# Minibinder variants against the PI3K-C2γ PX domain

The target was the PX domain of mouse phosphatidylinositol 3-kinase C2 domain-containing subunit gamma.

Target sequence: LNKTRTIQRVTILGFSKTHSNLYLMEVTCSDNRRSLTKKSFEQFYRLHSQMQKQFSSLALPEFPHWWHLPFTDSDHKRIRDLSHYVEQVLRGSYEVANSDCVLSFFLSEHIQP

Starting minibinder sequence: MKKLSELKIENPDLNINGKDAERIYNNSQVFGLPDEESGEIFYIARNESGGFPKGYYLFSKDSVKYFSSLEELFKYFDEKKKKRKQ

In silico complex, binder last:
């Protein structure tokens, strides 16, 4: 039985200069390996929707409402709020944090040992 | 931040100049990394082209620093965090 990598921590490092809704993340796995991945607000919204459908009986973190606004003057606040949301997802129920949808979202299919 | 072509290359054995760094910046997807305490924004570009060393280029106020791997980049961030606690 193969052991699945789990996610220890995600840190939202910054944002794209050319895509205002694209964020750069440092992902730390349970084996302490660290990688970079990038995700847009639309990708985060799709993940949230997928979790709501798959885990309809669980209390999921509230998705940040400002994700739908066209711009912001406080990139630090958006990074902090997104970081908080992600932390709540990962520290929430074990079933959600270790689900295929959460793991595949933060870990690329193209990154294989 | 200074004009991109005027930035100093921090790596003493890297054979690129400010104009090369500017080319990498302009031809790469660039991410801004805000510093939590100062509010300054650092920029990172990943170069995948064969014209310049592949890897990560961190653009700061006065300089550019090259990292050949993610491990080196993360070590640099970790060391900066330790210094800020002192």

Nothing here was measured; all structures and outcomes are computed predictions.

## The second helix and the strands

The binder with F74E was predicted to bind less avidly than the starting design. Phe74, in the binder's second helix, had rested against target Glu26, Arg34 and Leu36, whereas the mutant could not be placed reliably. A carboxylate probably made poor company for Glu26 and the nonpolar Leu36.

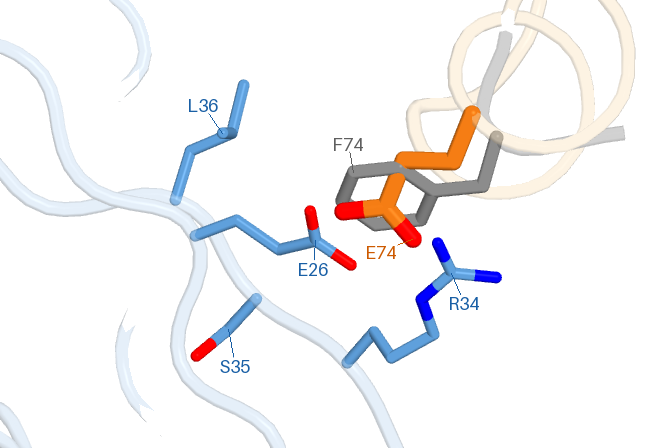
F74E overlaid on the earlier pose, with the old side chain in gray, the new one in orange, and target Glu26, Arg34, Ser35 and Leu36 in blue. Each close-up shows one of several predicted models, with close polar atoms joined by dashes; the text goes by what most predictions agree on, which may be fewer bonds.

G32I left the design a much stronger predicted binder, and it became the incumbent. This position in the binder's first strand kept its backbone hydrogen bond to target Phe15 and gained side-chain packing against Phe15 and Lys17, while binder Tyr43 lost contact with Lys17. Isoleucine likely both buried more surface and steadied the paired strand.

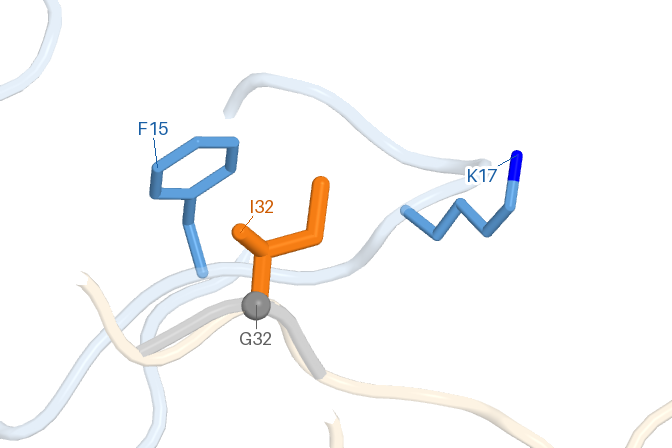
G32I beside target Phe15 and Lys17.

Within the binder, F31Y sharply decreased the computed affinity. Phe31, also in the first strand, had nestled among target Phe15, Ser16, Leu22, Leu24 and Lys38. With tyrosine the binding mode became uncertain, suggesting that this largely nonpolar site could not accommodate an added hydroxyl.

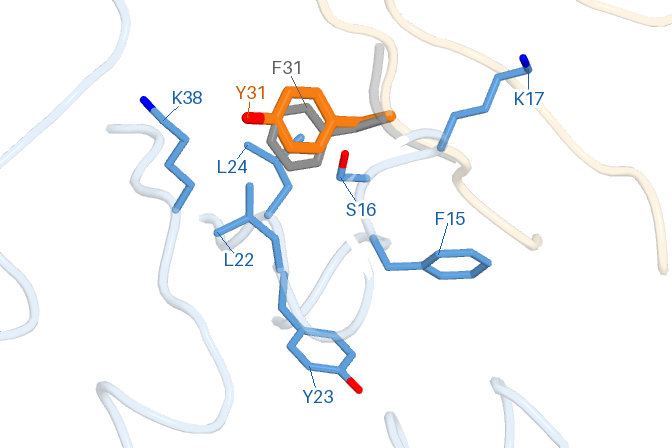
F31Y among target Phe15, Ser16, Leu22, Leu24 and Lys38.

The design with F74N was expected to bind far less avidly than the incumbent, whose Phe74 covered target Glu26, Arg34, Ser35 and Leu36. No dependable complex emerged. Since asparagine is neutral, charge alone seemed unlikely to explain this position's sensitivity.

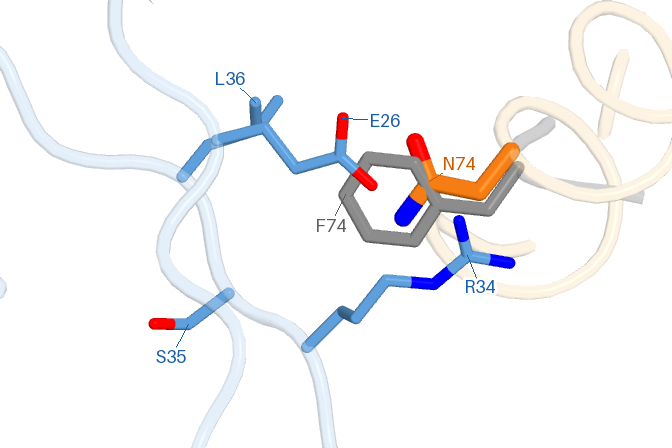
F74N overlaid on the earlier pose, with target Glu26, Arg34, Ser35 and Leu36.

Y56V made for a much weaker binder in the model, with no settled placement. Tyr56, in the binder's third strand, had only grazed target Leu36, so its contacts did not explain the loss. The ring may have supported the binder's own fold.

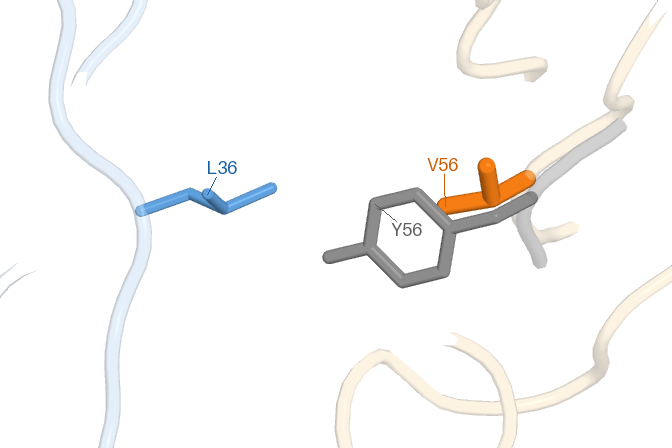
Y56V near target Leu36.

The F74Y mutation greatly lowered the predicted affinity. Tyrosine retained the ring that had lain over target Glu26 and Arg34 through Leu36, yet the complex became uncertain. Its hydroxyl may have been crowded, or buried without a partner.

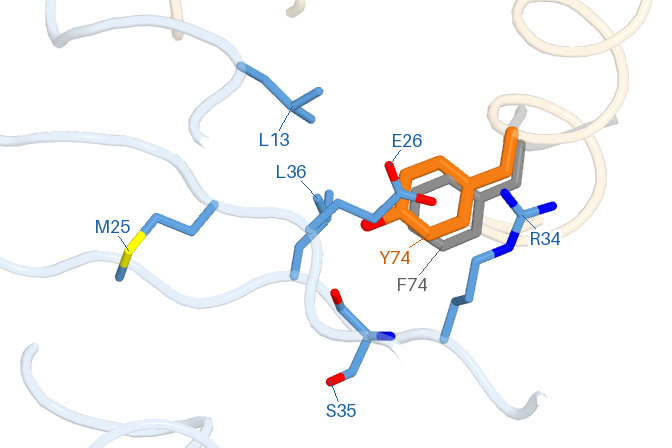
F74Y overlaid on the earlier pose, near target Leu13, Met25, Glu26, Arg34 and Leu36.

With L33K, the binder was expected to hold the target far less tightly than the incumbent did. Leu33 in its first strand had packed against target Leu13, and the mutant found no convincing position. Lysine presumably brought a charge into a hydrophobic contact.

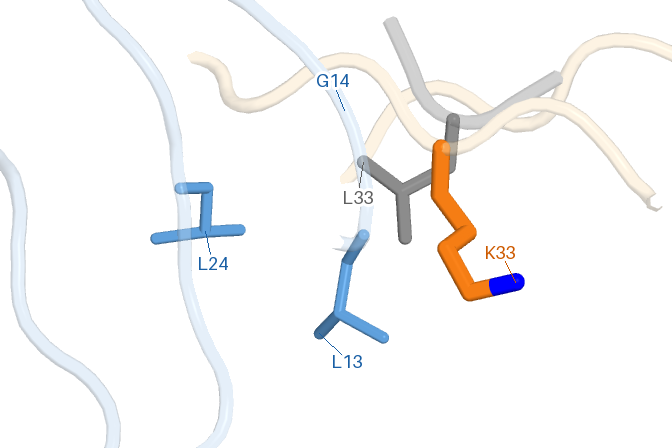
L33K overlaid on the earlier pose, with target Leu13, Gly14 and Leu24.

F74W left a far weaker predicted binder. The packing of Phe74 around target Arg34 and Leu36 gave way to an ill-defined complex. Tryptophan was probably too bulky; together with the earlier substitutions, this pointed to a site selective for both shape and nonpolar character.

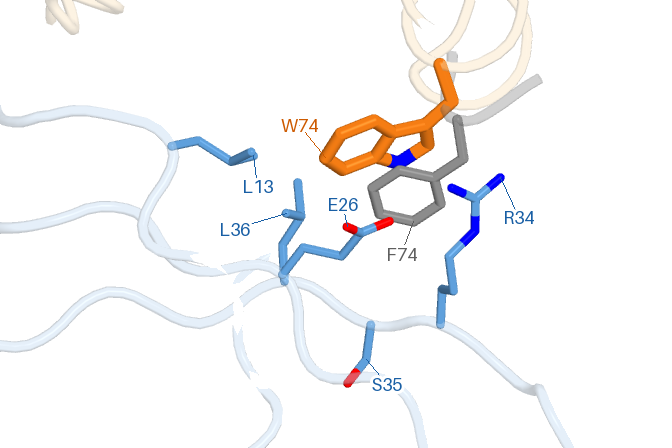
F74W with target Leu13, Glu26, Arg34, Ser35 and Leu36.

## The first strand and its surroundings

The Q29E mutation increased the computed affinity and joined G32I in the incumbent. In the binder loop before the first strand, a hydrogen bond from Gln29 to target Lys38 became a salt bridge. Glutamate has nearly the shape of glutamine, so the complementary charge was the likely cause.

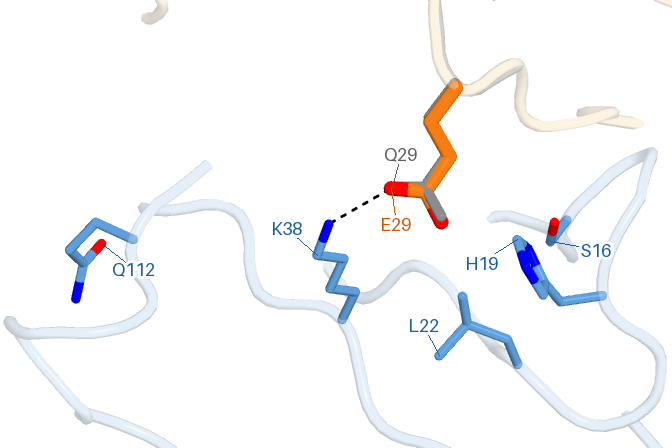
Q29E near target Ser16, His19, Leu22, Lys38 and Gln112.

The binder carrying I32L was predicted to bind much less avidly than the incumbent. Ile32 had paired with the backbone of target Phe15 and packed against Phe15 and Lys17, but its isomer gave no trustworthy arrangement. Hydrophobicity was apparently not enough, and the strand-favoring β-branch of isoleucine may have mattered.

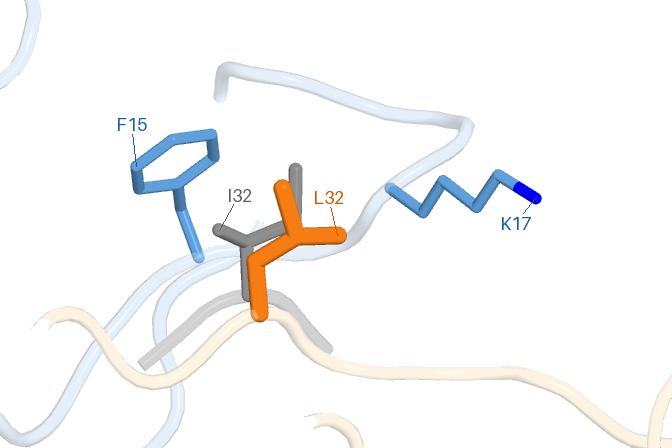
I32L beside target Phe15 and Lys17.

F31M+I32R+E36D produced a much weaker binder in the calculation, without a clear binding mode. It replaced the ring seated by target Leu22 and Leu24, put a positive charge near target Lys17, and shortened binder Glu36, a loop residue hydrogen-bonded to target His76. No single mutation could be blamed.

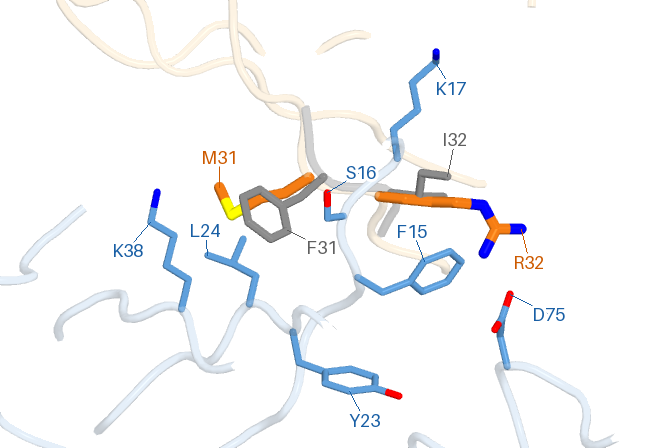
F31M and I32R overlaid on the earlier pose, near target Phe15, Lys17, Leu24, Lys38 and Asp75.

Together, F31K+F74E+D78E steeply reduced the predicted affinity and left the complex unresolved. Both of the binder's interface phenylalanines became charged, and Asp78, the second helix's salt-bridge partner for target Arg34, was lengthened. F74E had already been unfavorable alone, but the shares of the other two were unknown.

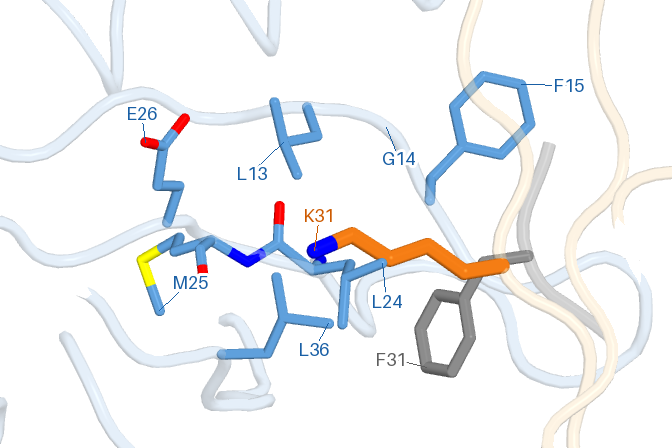
F31K overlaid on the earlier pose, near target Leu13, Phe15, Leu24, Glu26 and Leu36.

## Around the target's C-terminal tail and His76

E36K+R46S+Y56F left the design a stronger predicted binder, and all three mutations were carried forward. Binder Lys36 touched and hydrogen-bonded to target His76, as glutamate had. In the second strand, Ser46 brushed target Ile111, Gln112 and Pro113, where arginine had made no steady contact. Phe56 packed against target Ile111 and Pro113, whereas tyrosine had only skimmed Leu36. Nonpolar contact with this tail plausibly helped, although Y56F was never tested alone.

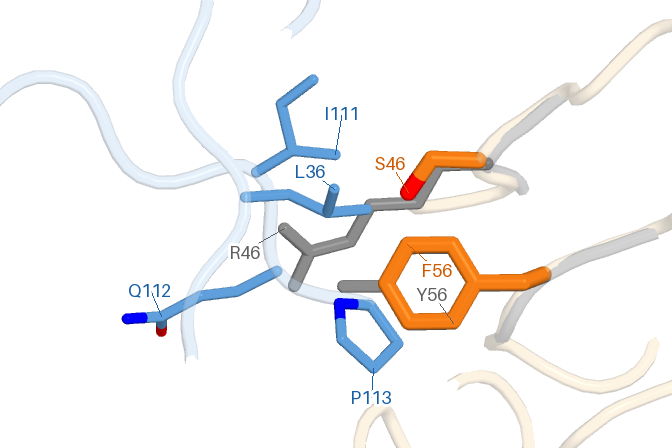
Y56F and R46S with target Leu36, Ile111, Gln112 and Pro113.

The K36E reversion did not appreciably alter the computed affinity, and the incumbent kept Lys36. Glutamate still lay against target His76 but traded the hydrogen bond for a salt bridge to target Arg80. Either charge seemed acceptable, implying that the preceding gain came from R46S, Y56F or both.

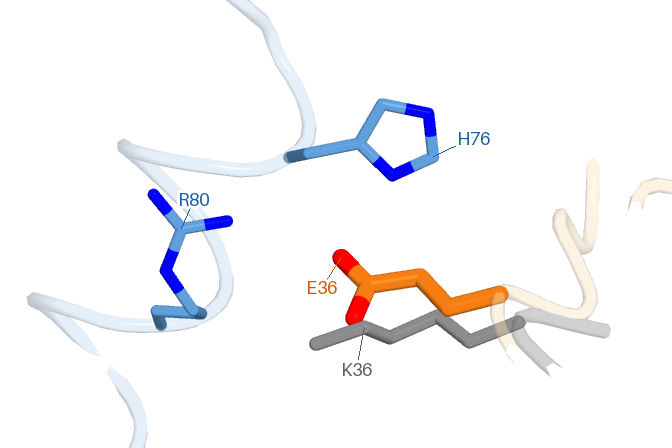
K36E beside target His76 and Arg80.

The binder with G55F was expected to bind far less avidly than the incumbent. Gly55, in the third strand, had lightly touched target Pro113, while phenylalanine made no lasting target contact. Binder Phe56 lost Pro113, and binder Glu29, Pro53 and Leu70 gained contacts with target Ser16, Ile111 and Pro113, respectively. The bulky residue may have forced an unfavorable rearrangement.

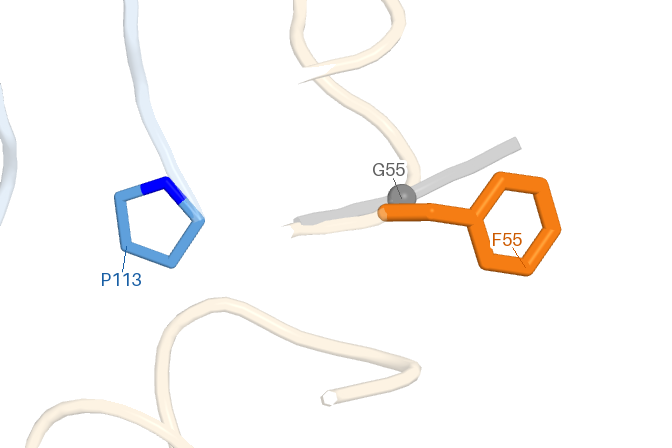
G55F near target Pro113.

## Loop, strand and helix contacts

E29V+L33E+K54E yielded a much weaker modelled binder whose position on the target was unclear. It removed the carboxylate paired with target Lys38, placed a charge by target Leu13, and reversed the charge of binder Lys54, a loop residue that had leaned on target Pro113. The first two seemed unfavorable given earlier designs, but their effects were not separated.

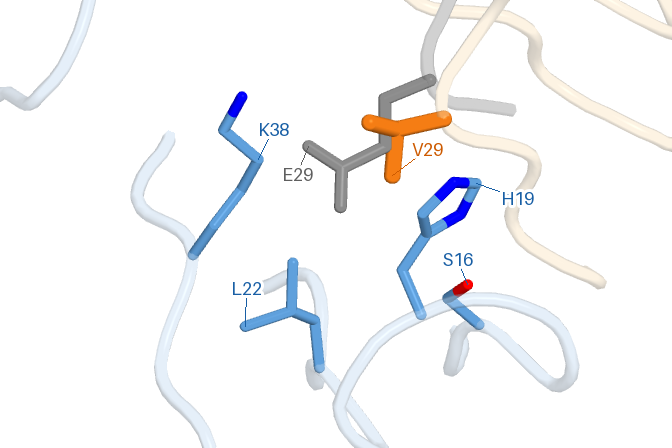
E29V near target Ser16, His19, Leu22 and Lys38.

In the binder's second helix, L70W greatly decreased the predicted affinity. Leu70 had packed against target Ser35 and Leu36; tryptophan kept both and also reached Arg34. The contacts did not explain the loss, though the larger side chain may have strained the fit.

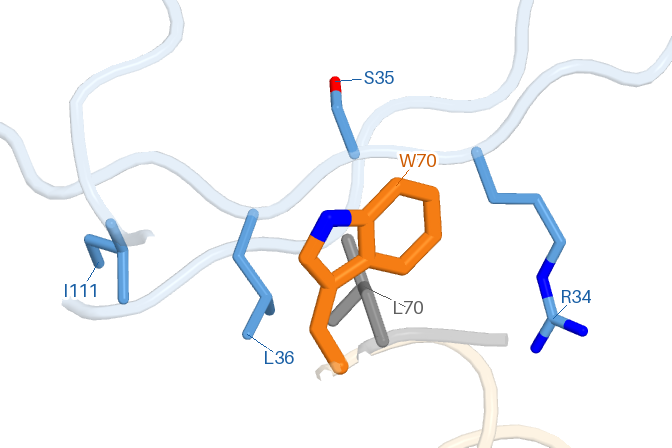
L70W with target Arg34, Ser35, Leu36 and Ile111.

## The whole interface

The best design overall was Q29E+G32I+E36K+R46S+Y56F, predicted to bind far more strongly than the start, with a confidently modelled interface.

Final sequence: MKKLSELKIENPDLNINGKDAERIYNNSEVFILPDKESGEIFYIASNESGGFPKGFYLFSKDSVKYFSSLEELFKYFDEKKKKRKQ

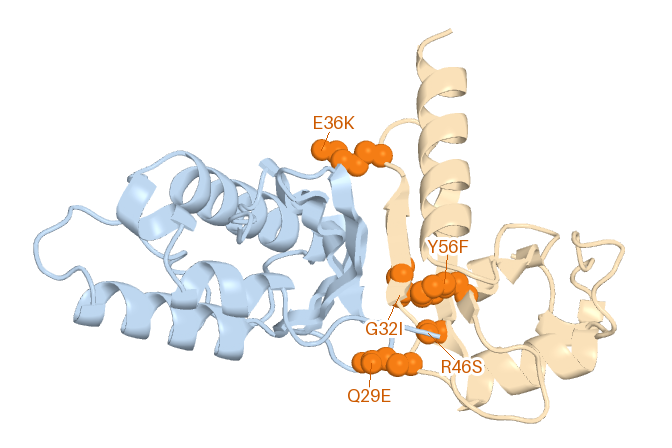
The final complex, with the target in pale blue, the binder in pale orange, and side chains that differ from the start as orange spheres.

The predictions favored a binder that paired its backbone with target Lys17 and Phe15 through Val30 and Ile32. Along that stretch they preferred phenylalanine at binder position 31, β-branched isoleucine at 32 and nonpolar leucine at 33, with an acidic residue at 29 facing target Lys38. On the second helix they favored Leu70 and Phe74 over target Ser35 and Leu36, alongside the retained salt bridge from Asp78 to target Arg34. Binder Phe56, introduced with Ser46, appeared to suit target Ile111 and Pro113, while position 36 accepted lysine or glutamate.

The predictions disfavored charges or added hydroxyls at the binder's nonpolar contacts, leucine at 32, loss of the ring at 56, and larger aromatic side chains at 55, 70 or 74. Even close chemical relatives fared poorly at 31, 32 and 74, where the target appeared to select for precise shape as well as hydrophobicity.